Researcher: How does a nanobody grip a largely helical surface where oily and aromatic side chains lie among charged ones? Covering the former keeps them from water, but burying a charge without a partner is costly. The target is the transcription factor Pcc1 from Plasmodiidae.

Its sequence is: MMDGKPCIITHTIEVNCLSERYSAILLKCLESDESLKQNGMYKHVNTSGSTIKIEIQSSSYEDIRYKAKNIYDYLHFFFKTVETFA

The starting nanobody is: QVQLVESGGGLVQAGGSLRLSCAASGFTLSRKIVAWFRRAPGKEREFVAAILGDEDEIFYTDSVKGRFTISRDHAKNTVSLQMNSLRPEDTAVYYCATVSLSLDRRYWGQGTRVTVSA

A model of the two together, with the target as the first chain:
């Protein structure tokens, strides 16, 4: 803790989903899992065209790594699921 | 606790049909990405079909389009794969899988064996 203010770490994952269709589907998948918001796995998610941006915030580097790994595993599964049709 | 169980495999003649089921216990499959994969003897696991999100977006690998149908039953907490016009090359162990950030991992079932005889 520095000078009484908590340090907030932001980790941003930005992915080109190759199409607006895929970025929209991925956004809906992430927002549909109601327990994701309850567990604070990400702070913000939004799309712009074919790009999705996922923002993780925590005061702990270990927590950031934990959440990021889970999000990367989720993205890997999603893209393995859809890539055979691109 | 938390598990996926595949069922519905068996021996069938070419041209026949089977319906596979993937049942979840300890968590809900609603709105999750659920996919079927298969592994033929001596080959790597390959994607077959998936159903995604709250709009049930559906994807199939080319070799099964028009023959297989994936569907989700929210009340039974299951995802099914209806396999029609089966061919010997569809012979494999079929696995269902899901991933959820709230579950902190990817889940796989034990697989169900499908054998299609000529």
């Amino acid at each position: 803790m520095m000078d009484g203010k908590p340090c907030i770490i932001t980790h941003t994952i930005e992915v080109n989903c190759l199409s607006e269709r895929y970025s929209a589907i991925l956004l809906k998948c992430l927002e549909s899992d109601e327990s994701l918001k309850q567990n604070g796995m990400y702070k913000h998610v939004n799309t712009s065209g074919s790009t999705i941006k996922i923002e993780i915030q925590s005061s702990s580097y270990e927590d950031i790594r934990y959440k990021a790994k889970n999000i990367y595993d989720y993205l890997h599964f999603f893209f393995k699921t859809v890539e055979t049709f691109a | 606790q938390v598990q996926l169980v595949e069922s519905g495999g068996g021996l069938v003649q070419a041209g026949g049909s089977l319906r596979l089921s993937c049942a979840a216990s300890g968590f809900t499959l609603s709105r999750k990405i659920v996919a079927w994969f298969r592994r033929a003897p001596g080959k790597e696991r390959e994607f077959v079909a998936a159903i995604l999100g709250d709009e049930d977006e559906i994807f199939y690998t080319d070799s099964v389009k028009g023959r297989f149908t994936i569907s989700r039953d929210h009340a039974k907490n299951t995802v099914s794969l209806q396999m029609n016009s089966l061919r010997p090359e569809d012979t494999a162990v079929y696995y269902c899988a899901t991933v959820s950030l709230s579950l902190d991992r990817r889940y796989w079932g034990q697989g169900t064996r499908v054998t299609v005889s000529a």

Modeller: Every structure and every change in binding here is a computed prediction, with no measurement behind it. Each mutation is in the binder, and each mutant is compared with the parent sequence, meaning the best design so far.

Researcher: In CDR2, L52 rests against the target's F78. What does L52->A do?

Modeller: It is predicted to be tolerated, with no gain, so the parent sequence stays. Alanine loses F78 and only grazes the target's C29. The leucine's contact therefore seems dispensable here.

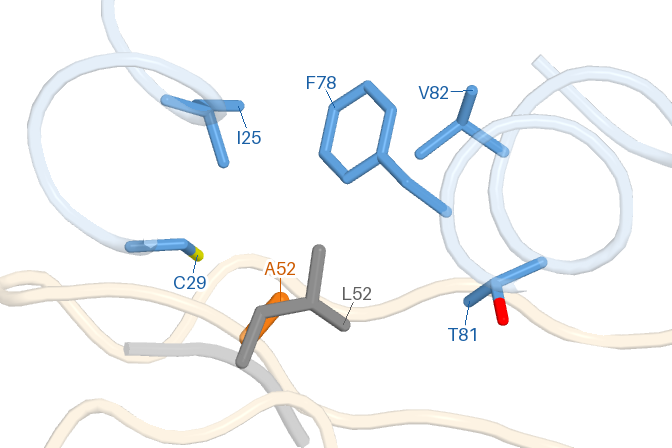
L52->A near target I25, C29, F78, T81 and V82, with the old side chain gray, the new one orange and target residues blue. Only one of the repeated predictions is pictured each time, with dashes for its possible hydrogen bonds; the description keeps to bonds found in a majority of the models.

Researcher: D104 in CDR3 touches the target's Y66 and hydrogen-bonds to its N70. What about D104->Y?

Modeller: The predicted effect is neutral, and D104 stays. Tyrosine finds no lasting contact with the target. The lost hydrogen bond may be worth little because water can satisfy the same groups.

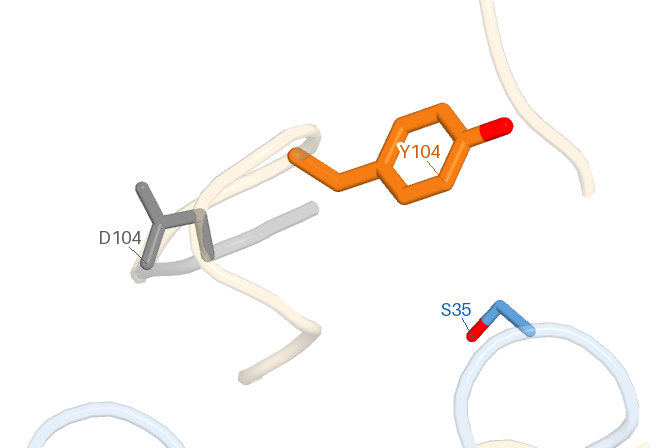
D104->Y near target S35, with the old binder laid onto the new pose.

Researcher: R106, also in CDR3, lies against the target's F77. How does R106->E fare?

Modeller: The predicted effect is strongly positive, and this mutant becomes the parent sequence. Glutamate keeps the F77 contact and forms a salt bridge with the target's K80. The binder's L101 also gains a backbone hydrogen bond to target D33 and a contact with target Y42. Reversing the charge beside a lysine probably turns repulsion into attraction, which may help seat the loop.

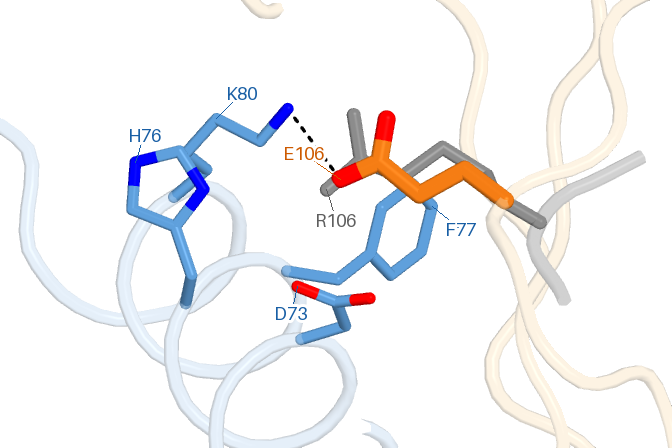
R106->E with target D73, H76, F77 and K80.

Researcher: In this parent sequence, E57 in CDR2 touches the target's I25. What happens with E57->D?

Modeller: It is computed to be unfavorable, so E57 stays. Aspartate keeps I25 and pairs with the target's K28, while the binder's L101 loses target Y42. A new salt bridge might be expected to help, so the local contacts do not explain the result.

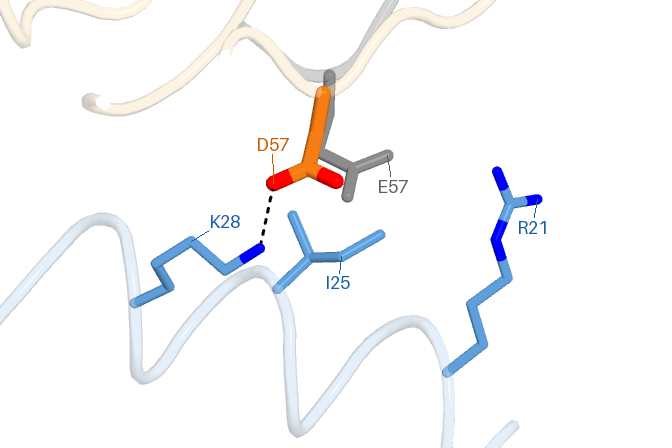
E57->D with target R21, I25 and K28.

Researcher: I33 in CDR1 sits among the target's C29, Y74, F77 and F78. What about I33->T?

Modeller: That is predicted to be severely damaging, and it is not kept. The mutant cannot be placed reliably on the target, so there are no new contacts to describe. Threonine is smaller and carries a hydroxyl, probably a poor match for a hydrophobic, aromatic cluster.

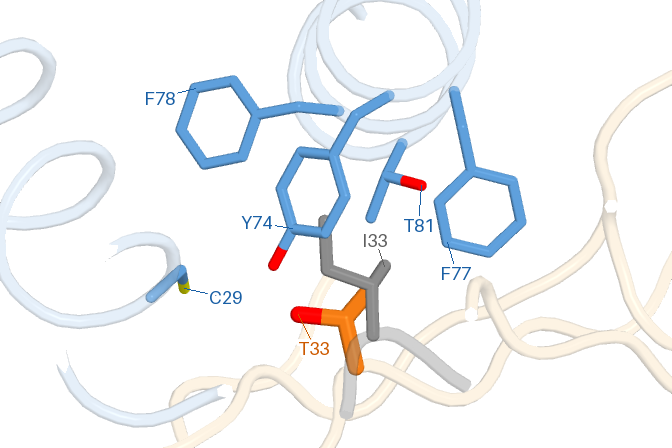
I33->T with target C29, Y74, F77, F78 and T81.

Researcher: A97 in CDR3 meets the target's F77. What comes of A97->V?

Modeller: The predicted effect is negative, and alanine stays. Valine still meets F77, but the binder's A50, F59 and L101 lose contact with the target's T81, R21 and Y42, respectively. The added bulk may shift how the whole nanobody sits.

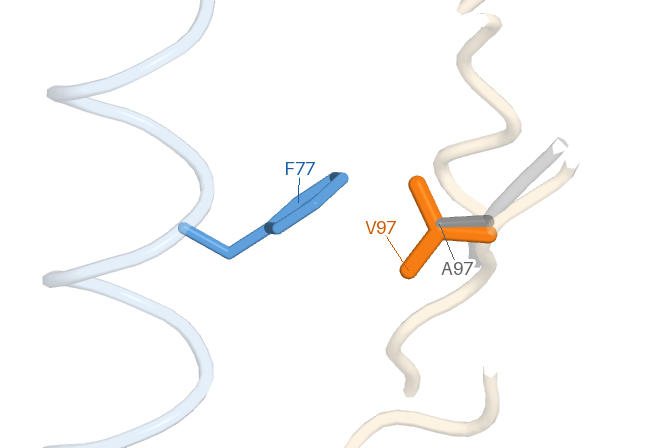
A97->V beside target F77.

Researcher: S100 in CDR3 hydrogen-bonds to the target's D33. How does S100->K compare?

Modeller: It is computed to be highly unfavorable, so serine remains. No dependable bound arrangement emerges. Lysine near aspartate looks attractive on charge alone, but its long chain may not fit where a small hydroxyl makes a close hydrogen bond.

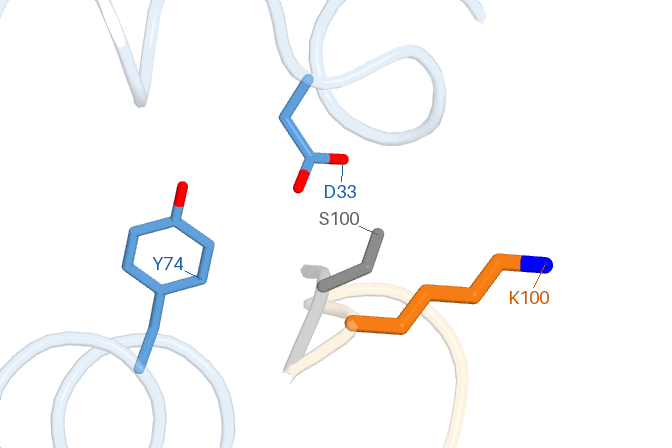
S100->K with target D33 and Y74.

Researcher: Back at the binder's I33, with its contacts to target C29, Y74, F77 and F78, what does I33->V do?

Modeller: This mutation is predicted to be damaging, though less so than threonine, and isoleucine stays. Valine retains C29 and F77 but loses Y74 and F78. Elsewhere, binder R31 gains a backbone hydrogen bond to target S32 and binder E57 a salt bridge to target R21, while binder L101 loses target Y42. Together, the two variants suggest that position 33 needs both isoleucine's reach and its nonpolar character.

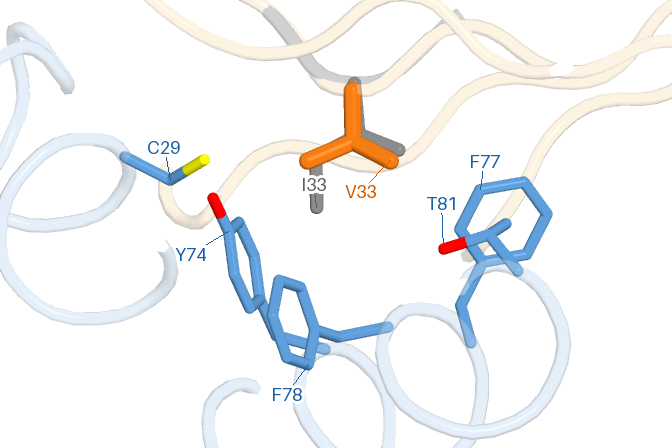
I33->V with target C29, Y74, F77, F78 and T81.

Researcher: The binder's E106 touches target F77 and pairs with target K80. What about E106->L?

Modeller: The predicted effect is strongly negative, so glutamate is retained. Leucine keeps F77 but cannot form the salt bridge. The binder's S100 and L101 also lose their hydrogen bonds to target D33, and L101 loses target Y42. Covering F77 appears insufficient without the charge pair to anchor the loop.

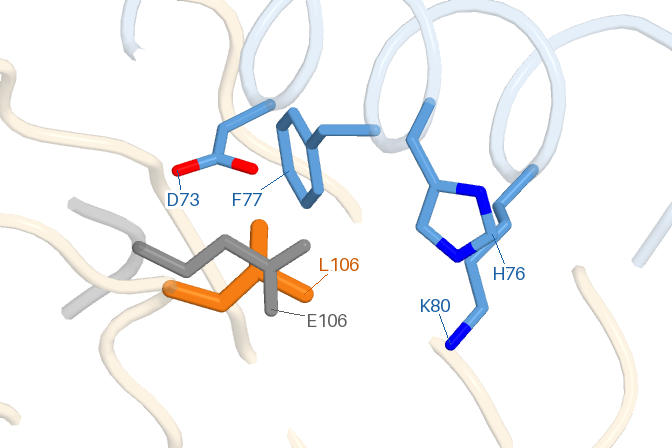
E106->L with target D73, H76, F77 and K80.

Researcher: And E106->D, which keeps the charge of the residue contacting target F77 and K80?

Modeller: It is computed to be unfavorable, by less than leucine, and E106 stays. Aspartate only brushes F77 and makes no bridge to K80. The same contacts with target D33 and Y42 disappear, although binder R31 gains a backbone hydrogen bond to target S32 and binder E57 pairs with target R21. The charge probably needs glutamate's extra methylene to reach its partner.

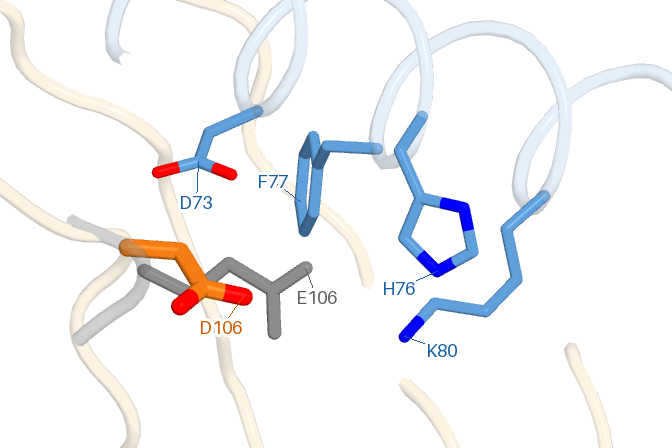
E106->D with target D73, H76, F77 and K80.

Researcher: T98 in CDR3 makes only glancing contact with the target's F77. What does T98->E give?

Modeller: It is predicted to be very damaging and is left behind. The modelled complex is too uncertain to read contacts from. Threonine may support the shape of CDR3 in a way that a longer side chain cannot.

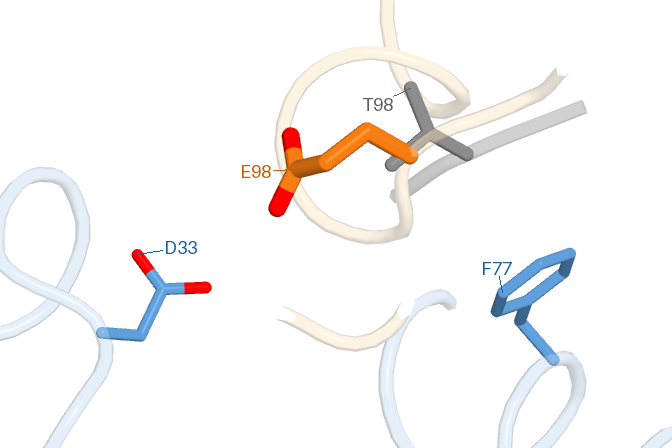
T98->E with target D33 and F77.

Researcher: What about A97->W, at the binder alanine that lies against target F77?

Modeller: The predicted effect is strongly negative, and A97 remains. This mutant has no trustworthy placement on the target. With valine costly and tryptophan more so, the likely reason is that there is room only for a small side chain.

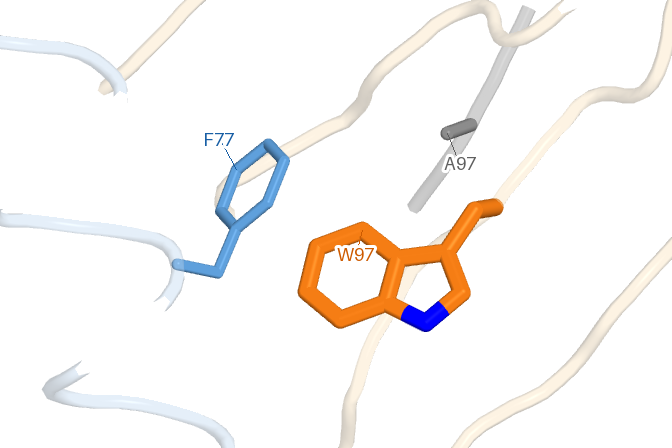
A97->W beside target F77.

Researcher: D54 in CDR2 touches the target's S32. How does D54->P fare?

Modeller: It is predicted to be advantageous, and it joins E106 in the parent sequence. Proline keeps S32 and adds the target's K28. Nearby, binder L52 gains contact with target I25, and binder E57 forms a salt bridge with target R21. Proline restricts the backbone, so it may hold CDR2 in a shape that suits this helix, while its ring offers a nonpolar face to the lysine's carbon chain.

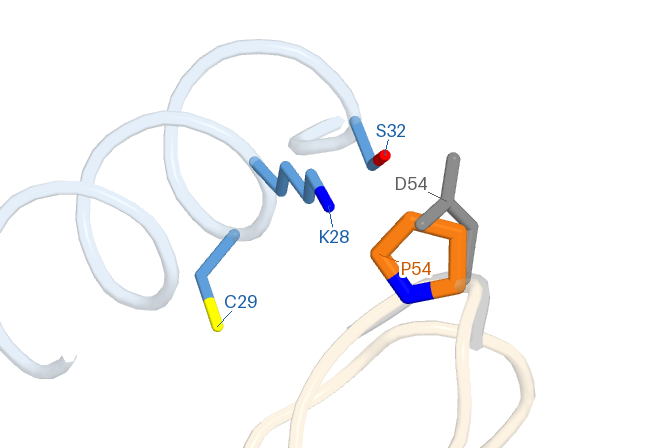
D54->P with target K28, C29 and S32.

Researcher: The binder's E57 now pairs with target R21 as well as touching target I25. What does E57->D do in this setting?

Modeller: Here it is predicted to be tolerated, without improvement, so E57 stays. Aspartate keeps I25 and trades R21 for the target's K28, while binder D104 gains a hydrogen bond to target N70. One salt bridge may roughly replace the other. The same mutation is unfavorable without P54, so its effect seems to depend on the surrounding loop.

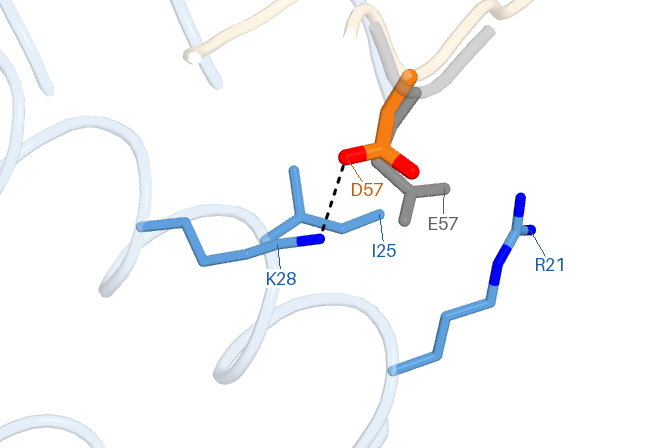
E57->D with target R21, I25 and K28.

Researcher: L101 in CDR3 contacts the target's Y42, N70, I71 and Y74, and its backbone hydrogen-bonds to target D33. What about L101->I?

Modeller: It is computed to be about neutral, and leucine is kept. Isoleucine lies instead against the target's S35, L36, N39 and M41. This part of the loop may have alternative resting places of similar value for an aliphatic side chain.

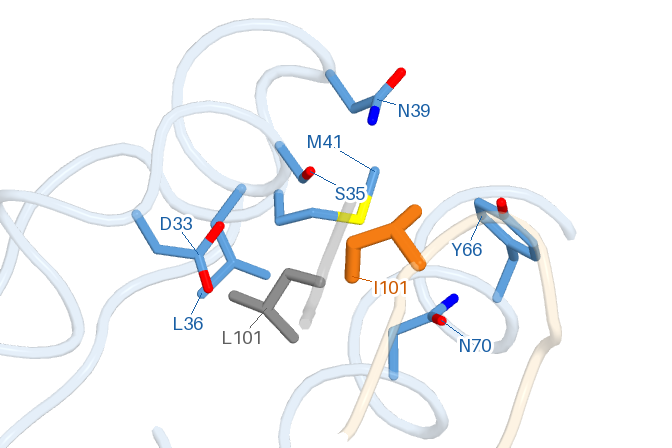
L101->I with target D33, S35, L36, N39, M41, Y66 and N70.

Researcher: V99 in CDR3 touches the target's Y74 and F77. What happens with V99->W?

Modeller: The predicted effect is positive, and W99 enters the parent sequence. Tryptophan keeps both aromatic partners and extends to the target's L36 and D73. Binder I33 loses target C29 and binder F37 loses target F77, but the broad indole ring probably covers enough extra surface to outweigh that.

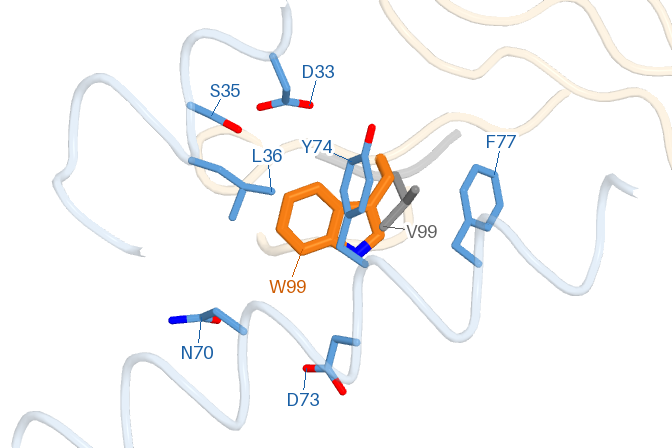
V99->W with target D33, S35, L36, N70, D73, Y74 and F77.

Researcher: The binder's neighboring T98 still only skims target F77. What does T98->F do?

Modeller: It is computed to be highly unfavorable, so threonine stays. Phenylalanine hardly engages F77 either, while binder L101 loses target M41 and binder R105 loses its hydrogen bond to target N70. Since both a charged and an aromatic replacement fare badly, threonine's role is plausibly to shape the loop.

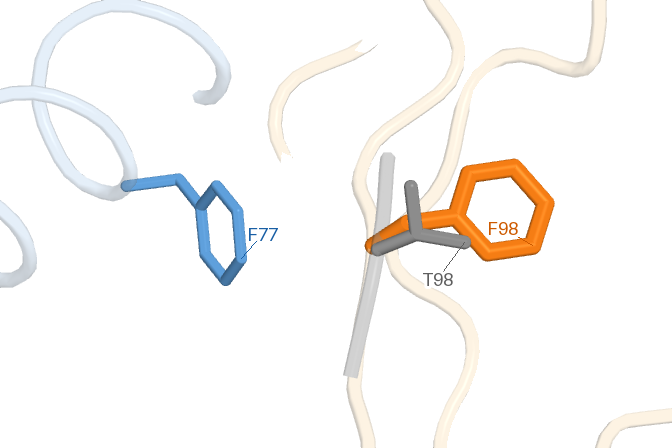
T98->F beside target F77.

Researcher: E55 in CDR2 lies along the target's K28 and forms a salt bridge with it. What about E55->L?

Modeller: That is predicted to be severely damaging, and E55 remains. Leucine still touches K28, but the salt bridge is gone, and binder L101 loses target M41. As at binder position 106, nonpolar contact seems unable to replace an acid paired with a lysine.

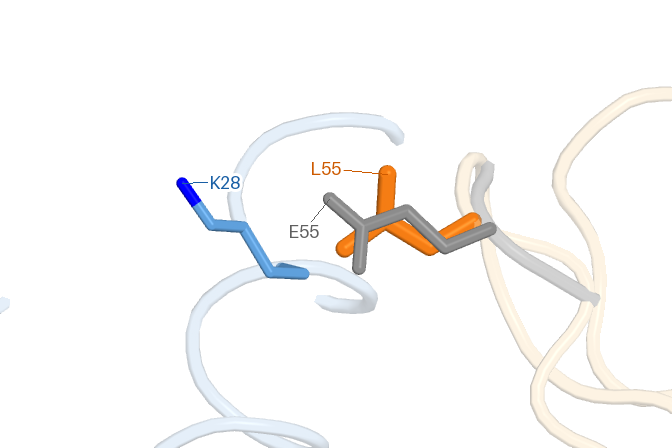
E55->L beside target K28.

Researcher: Which design ranks best overall?

Modeller: The one carrying R106->E, D54->P and V99->W. Its predicted binding is far better than that of the start, and its interface is modelled with confidence.

Its sequence is: QVQLVESGGGLVQAGGSLRLSCAASGFTLSRKIVAWFRRAPGKEREFVAAILGPEDEIFYTDSVKGRFTISRDHAKNTVSLQMNSLRPEDTAVYYCATWSLSLDREYWGQGTRVTVSA

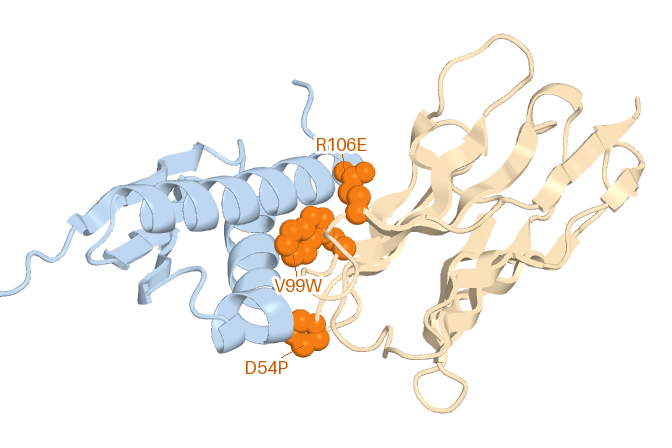
The whole final complex, with the target pale blue, the binder pale orange and the side chains that differ from the start as orange spheres.

Researcher: What does this target want from a binder?

Modeller: The predictions favor a hydrophobic center flanked by well-placed acids. Against the target's Y74, F77 and F78, they favor isoleucine at binder position 33, with a broad tryptophan at 99 over Y74 and F77 and a small alanine at 97 beside F77. Around these, they favor glutamate at binder positions 106 and 55, paired with the target's K80 and K28. Within the binder's loops, they prefer proline at 54, threonine at 98 and serine at 100.

Binder positions 52, 101 and 104 accept the replacements tried, while aspartate at 57 depends on context. The predictions argue against a shorter or polar residue at 33, added bulk at 97 or 98, lysine at 100, leucine in place of the glutamate at 55 or 106, and a positive charge or shorter acid at 106.